The starting design is an 85-residue helical minibinder against a VOC family protein from Micrococcales. All structures and binding outcomes here are predictions from a modelled interface, not measurements.

Target sequence: MGKSGFPRLLHPTVDAVNVRDVAVFYGELLGLNYDADVADGEPQWVELVDSTGAVRLAVQRVDSLTQTTWPSPDVPMQLHLEFIVDSRDELSRHVERACALGAIVLMDRSDERDEQVFVLADPAGHPFCLLSRV

Starting design: SKSFYERLAEFIHRLVEEGKSLEEVLEMVKKFIEENGNELSEEEKKDLFLNLVAYIDYFFEEGIELTYEKFSKFLARFKYFVDNR

Predicted starting complex, target first:
């Protein structure tokens, strides 16, 4: 009898030169928990944990990153995170908060009726989306 | 000599210290970029202003002190992103 089941997605991992900056960014943006000493140290690996104790995102230190030029195709974005929020009004607030935490808006596609999207760069330069749907 | 971004950070911080309203700060920042941002393309000026609006609006709405260090760090990040795209 063979084993049953499929591999399960554990969590995405984001590479960063400065793990502290990226971990604090996503922890604060997403309301995820991280060890209090992350802000004081130079961690090599940080896990961001939800209220159930599940890891939702990890940040891994790398020596260097080639920054994507997206939307220019010279150095394409290969993988990105997408986060949904409850409404158009909440989207605007979350984008403003993301920028205050260190994000840069790359593209504003919030004029669409059914789906509003902002593409931002996180502190490591990775594009990610904040979006709302009607 | 100070860079455009250093001068902009100092300008915004001074407006905030003077107690200007959010509307006043954003209007004066838009004018500053237009008048002093010759090294930026028109698209880069629009992107800079979009990001400054989002950044400044958050601090005003939340009542959080917007220090020179915060502005300087934000603008340095924007400059780095623009320079390495």
């Amino acid at each position: 009898m063979g084993k049953s089941g499929f591999p399960r997605l554990l969590h995405p991992t984001v590479d960063a030169v400065n793990v502290r900056d990226v971990a604090v960014f996503y922890g604060e943006l997403l309301g995820l928990n991280y060890d209090a000493d992350v802000a004081d140290g130079e961690p090599q690996w940080v896990e961001l944990v939800d209220s159930t104790g599940a890891v939702r995102l990890a940040v891994q230190r790398v020596d260097s990153l080639t920054q994507t030029t997206w939307p220019s195709p010279d150095v394409p974005m290969q993988l990105h995170l997408e986060f949904i929020v409850d409404s158009r009004d909440e989207l605007s607030r979350h984008v403003e908060r993301a920028c205050a935490l260190g994000a840069i808006v790359l593209m504003d596609r919030s004029d669409e009726r059914d789906e509003q999207v902002f593409v931002l760069a996180d502190p490591a330069g990775h594009p990610f989306c904040l979006l709302s749907r009607v | 000599s100070k860079s455009f971004y250093e001068r902009l950070a100092e300008f915004i911080h001074r407006l905030v210290e003077e107690g200007k309203s959010l509307e006043e700060v954003l209007e004066m920042v838009k004018k500053f970029i237009e008048e002093n941002g010759n090294e930026l393309s028109e698209e880069e000026k629009k992107d800079l202003f979009l990001n400054l609006v989002a950044y400044i609006d958050y601090f005003f709405e939340e009542g959080i002190e917007l220090t020179y260090e915060k502005f300087s760090k934000f603008l340095a990040r924007f400059k780095y992103f623009v320079d390495n795209r």

The binder meets the target with its third and fourth helices. On helix 3, A54, Y55, Y58 and F59 cover the target helix around E96 to A100, while N51 hydrogen-bonds to the backbone of target V105. On helix 4, F74, R77 and F78 gather around the target's strand residue I104. Each round applies swaps to the best design so far, called the parent sequence.

## Round 1: R77P and F81I

With R77P and F81I on helix 4, predicted affinity decreases sharply. Binder R77 hydrogen-bonds to the backbone of target G102 and D122, and F81 rests on target L106 and A121, but the variant cannot be placed reliably. Proline probably disrupts the helix, though the two effects are not separated.

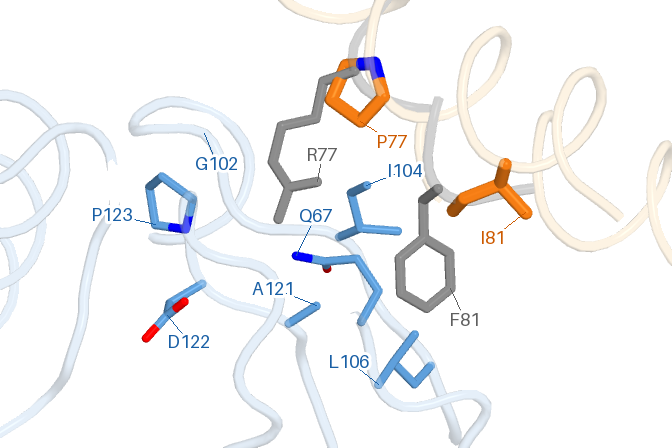
R77P and F81I, with old side chains in gray, new ones in orange, and target residues including G102, I104 and L106 in blue. Only one of the repeated predictions is pictured each time, with dashes for its possible hydrogen bonds; the text goes by what most predictions agree on, which may be fewer bonds.

## Round 2: Y58R

Y58R makes a far poorer predicted binder. The helix 3 tyrosine lies across target E96, R97 and A100, and with arginine no convincing complex forms. Losing the ring's broad surface may matter, as may adding positive charge near target R97.

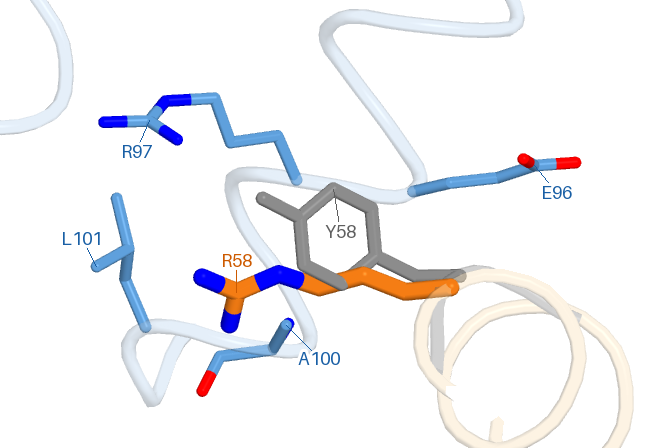
Y58R, overlaid on the parent's pose, beside target E96, R97 and A100.

## Round 3: R77L

R77L leaves predicted affinity about level, and the swap is not kept. Leucine gives up arginine's backbone hydrogen bonds but touches target A103 and I104. Among other shifts, binder K73 gains a salt bridge to target D21 and binder L50 leaves target V105, so gains and losses may cancel.

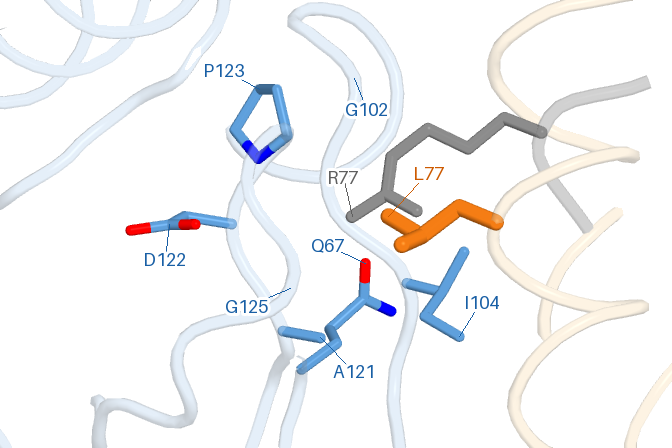
R77L near target G102, I104 and D122.

## Round 4: Y55S

The modelled interaction gets weaker with Y55S. Tyrosine on helix 3 covers target C99 and A100, which serine hardly reaches. These small, nonpolar target residues seem to need a large side chain over them.

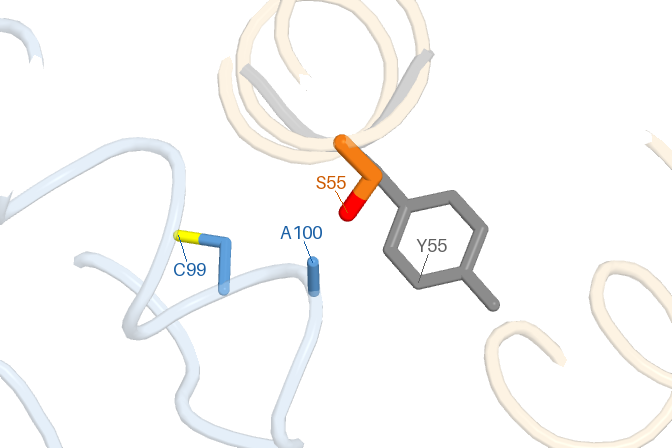
Y55S facing target C99 and A100.

## Round 5: R77W

The predicted effect of R77W is strongly negative. Arginine fits against target I104 and P123, whereas the tryptophan variant finds no dependable binding position. Since leucine is tolerated without the hydrogen bonds, the rigid bulk of the ring is the likelier cause.

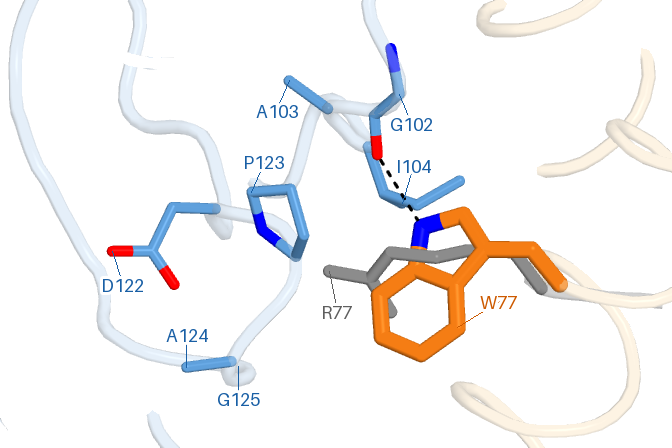
R77W among target G102, I104, D122 and P123.

## Round 6: F81V

F81V increases predicted affinity and enters the parent sequence. The contact at this helix 4 position moves from target L106 and A121 to I104. A compact nonpolar side chain may let the helix settle more snugly on the target strand.

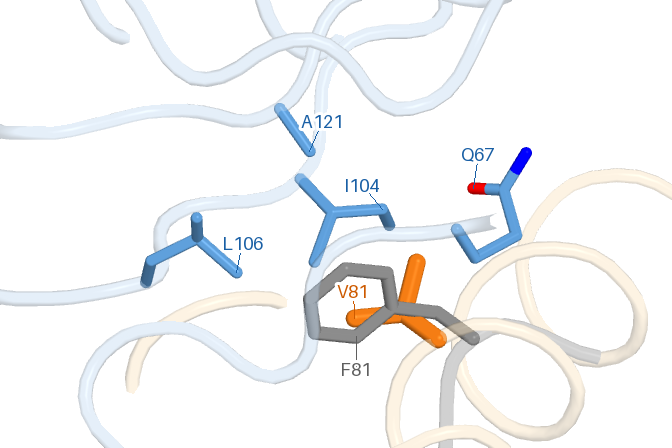
F81V with target I104, L106 and A121.

## Round 7: R85W

R85W, at the binder's C-terminus, gives a poorer predicted binder. Arginine only grazes the target, while tryptophan hydrogen-bonds to the backbone of target W70 and leans on P71 and L106. These added contacts do not explain the decline.

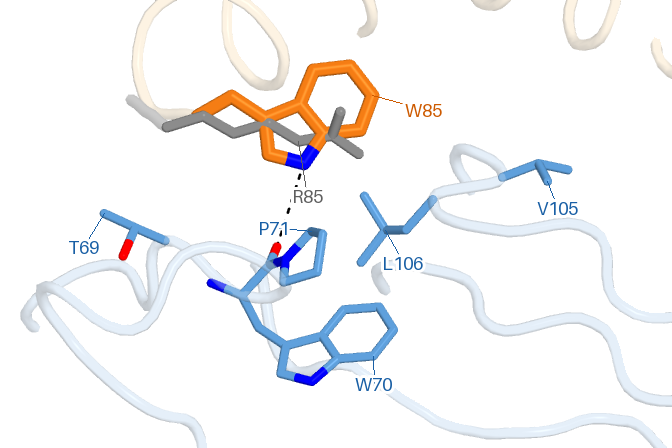
R85W beside target W70, P71 and L106.

## Round 8: V29I

The predicted effect of V29I is neutral, and the parent sequence keeps valine. Neither residue makes lasting contact with the target from helix 2, consistent with a conservative swap away from the interface.

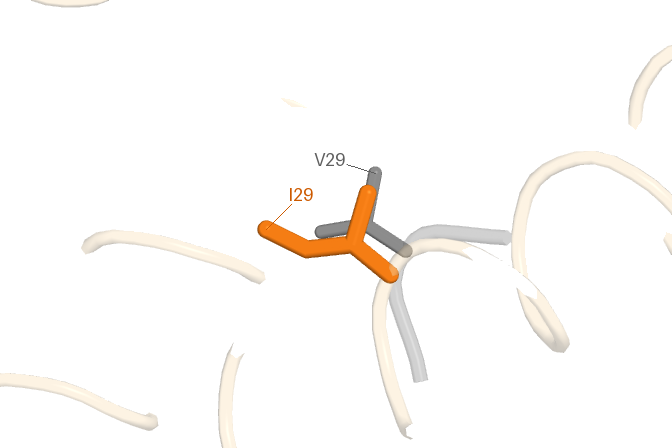
V29I, with no target residue near enough to draw.

## Round 9: N51L

Predicted affinity decreases steeply with N51L. Asparagine on helix 3 hydrogen-bonds to the backbone of target V105, and the variant has no reliable docked arrangement. Leucine is similar in size but cannot make that bond, which suggests a polar anchor is needed here.

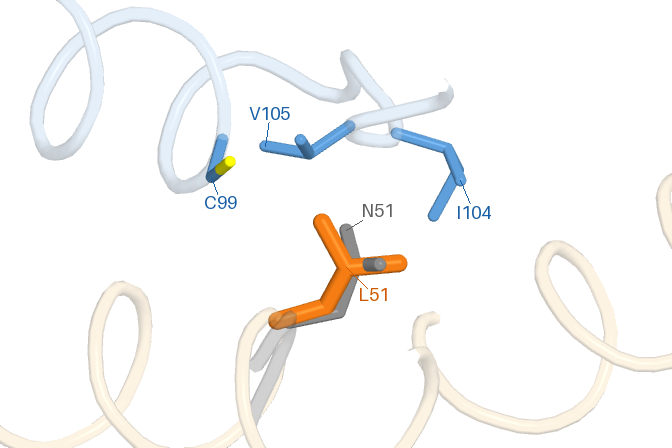
N51L, overlaid on the parent's pose, near target C99, I104 and V105.

## Round 10: V81R and N84M

Together, V81R and N84M weaken the modelled interaction. Arginine trades valine's contact with target I104 for L106 and hydrogen bonds to the backbone of target T68, W70 and G125. Methionine keeps asparagine's contact with target Q67 and adds T69. Losing valine's fit may outweigh these gains, but either swap could be responsible.

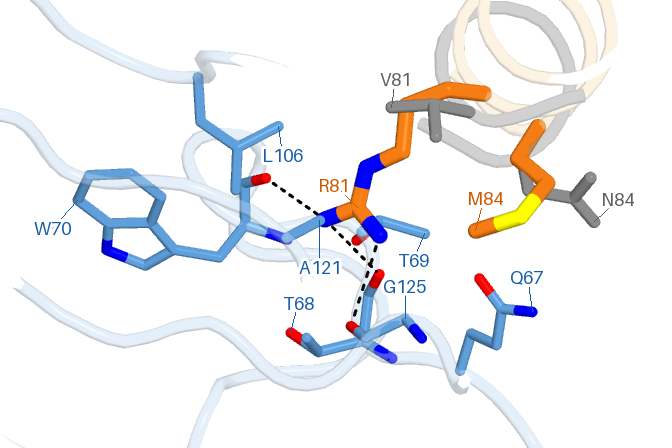
V81R and N84M with target Q67, T68, T69, W70 and G125.

## Round 11: N51L and V81R

Pairing N51L with V81R has a large negative predicted effect. The original residues hold target V105 and I104 respectively, and the variant's placement is too uncertain to read contacts from. N51L alone does similar damage, so arginine's share is unclear.

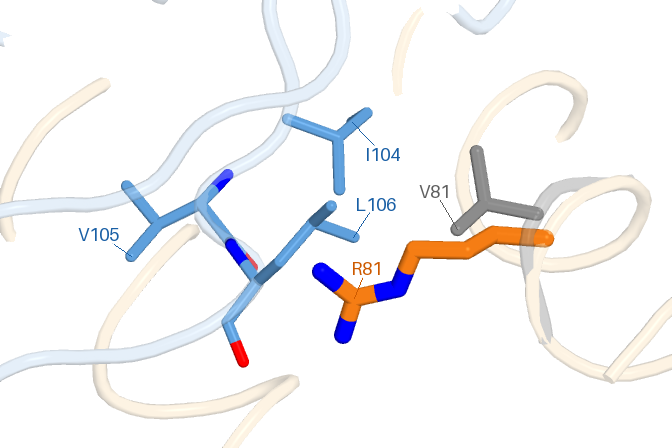
V81R, overlaid on the parent's pose, near target I104, V105 and L106.

## Round 12: R77T

R77T decreases predicted affinity. In the current parent sequence, arginine simply rests on target I104, and threonine does too, so the contacts offer no explanation. Threonine branches at its beta carbon, which may suit helix 4 less well than arginine or leucine.

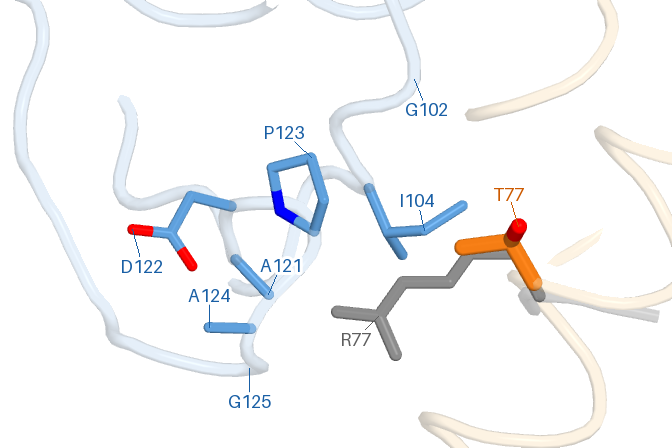
R77T beside target G102, I104 and P123.

## Round 13: A54V

With A54V, the modelled interaction is essentially unchanged, and alanine stays. Valine keeps the contacts with target E96 and C99 and adds V95, while binder Y58 loses a hydrogen bond to target R97. There appears to be room for a slightly larger residue, with no net benefit.

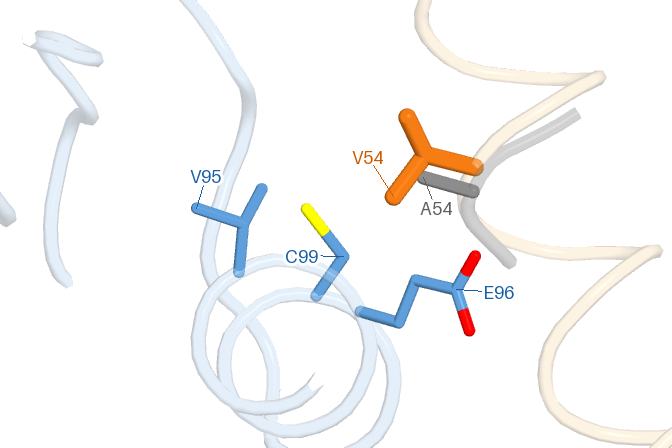
A54V facing target V95, E96 and C99.

## Round 14: V81W

V81W yields a poorer predicted binder. Tryptophan spreads over target Q67, L106, A121 and G125 but loses valine's contact with target I104. As with the original phenylalanine, a large ring seems less useful here than a small residue seated on I104.

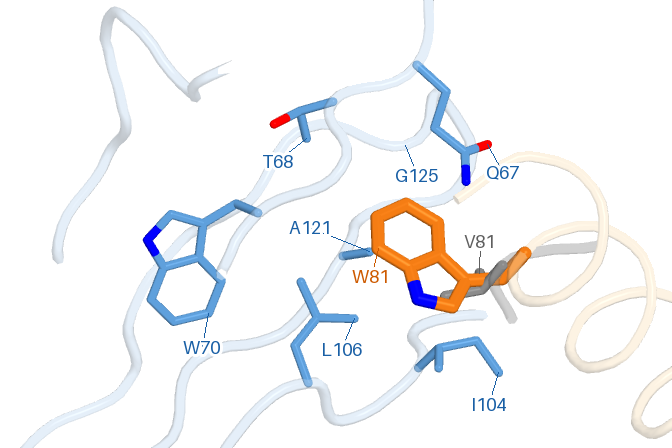
V81W among target Q67, I104, L106, A121 and G125.

## Round 15: D57T

The modelled interaction gets stronger with D57T, which joins F81V in the parent sequence. Aspartate on helix 3 puts a negative charge beside target E96, and threonine keeps the contact without the charge. Relief of that repulsion probably outweighs the loss of binder Y58's hydrogen bond to target R97.

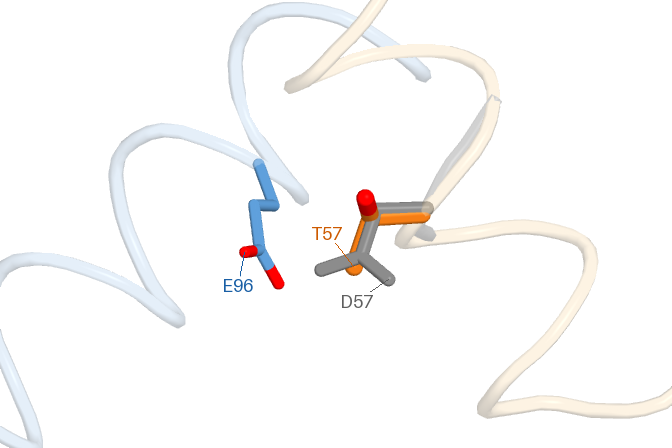
D57T next to target E96.

## Round 16: R77V

R77V produces a much poorer predicted binder. Both arginine and valine touch target I104, so the contacts leave the drop unexplained. Valine is beta-branched like threonine, adding to the suspicion that this shape sits badly at this point in the helix.

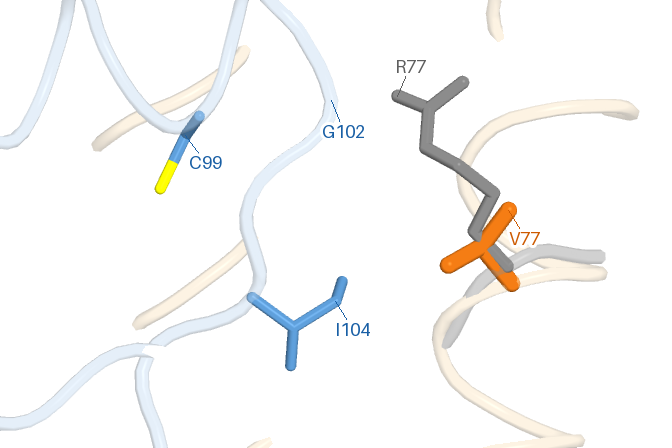
R77V with target C99, G102 and I104.

## Round 17: F78I

For F78I, the predicted effect is negative. Both side chains reach target I104 from helix 4, so no contact partner is lost. The aromatic ring may enclose it more fully or better support the binder's own fold.

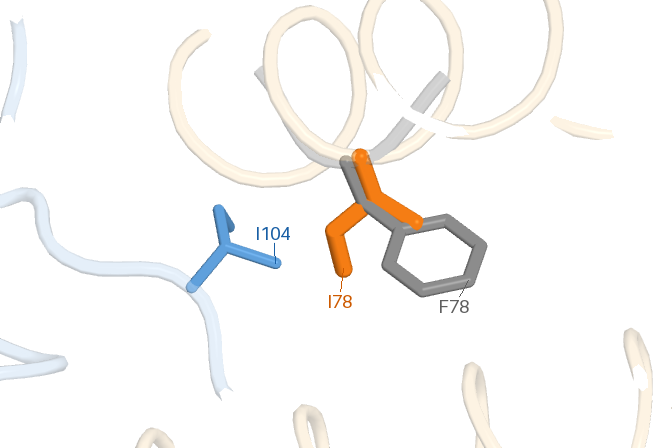
F78I beside target I104.

## Round 18: V81Y and N84Y

Predicted affinity decreases when V81Y and N84Y are combined. Binder Y81 touches target A121 in place of I104. Binder Y84 lies against target Q67 and hydrogen-bonds to its backbone, where asparagine only brushes the loop, and binder Y58 regains its bond to target R97. The result fits a preference for a small residue at 81, although neither swap is isolated.

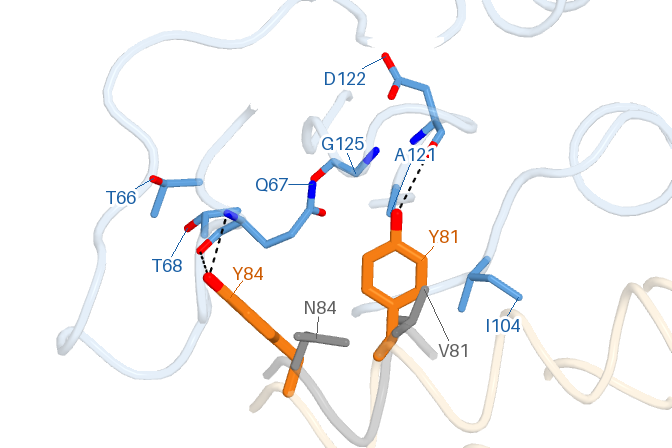
V81Y and N84Y near target Q67, I104 and A121.

## Round 19: D47L and Y55F

D47L and Y55F, both on helix 3, make a better predicted binder and are carried forward. Leucine reaches target L106, where aspartate has no stable contact, and phenylalanine keeps tyrosine's place on target A100. The added nonpolar contact is a plausible cause, but the gain belongs to the pair.

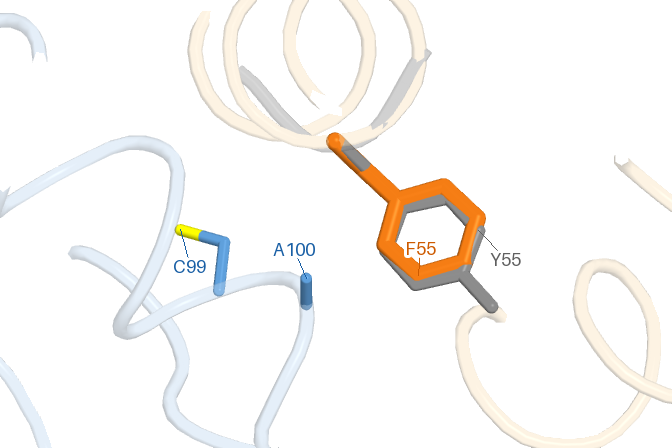
Y55F facing target C99 and A100.

## The resulting design

The best design of the series carries D47L, Y55F, D57T and F81V. It is a far better predicted binder than the start, with a confidently modelled interface.

Final sequence: SKSFYERLAEFIHRLVEEGKSLEEVLEMVKKFIEENGNELSEEEKKLLFLNLVAFITYFFEEGIELTYEKFSKFLARFKYVVDNR

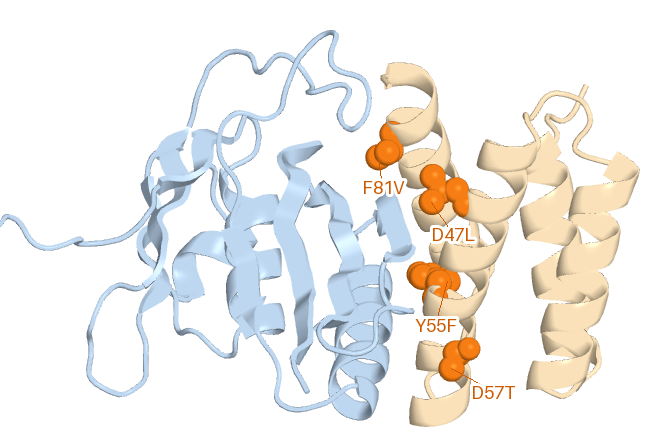
The whole final complex, with the target in pale blue, the binder in pale orange and side chains that differ from the start as orange spheres.

## What this target wants

The predictions favor a mostly nonpolar face spanning the target's E96 to A100 helix and I104 to L106 strand. Against the helix, they favor aromatic rings at binder positions 55 and 58, alanine or valine at 54, and uncharged threonine at 57 beside target E96. Along the strand, they favor binder N51 for its hydrogen bond to the target backbone, and possibly leucine at 47, tested only together with Y55F.

Around target I104, the preferred binder arrangement is F74 and F78, a compact valine at 81, and arginine at 77, where leucine is also tolerated. The predictions argue against tryptophan, beta-branched residues and probably proline at 77, against bulky residues at 81, and against tryptophan at 85. Variants that use large side chains to reach the target's Q67 to P71 loop from the binder's C-terminal end gain contacts yet lose predicted affinity, so a close fit on the helix and strand takes priority.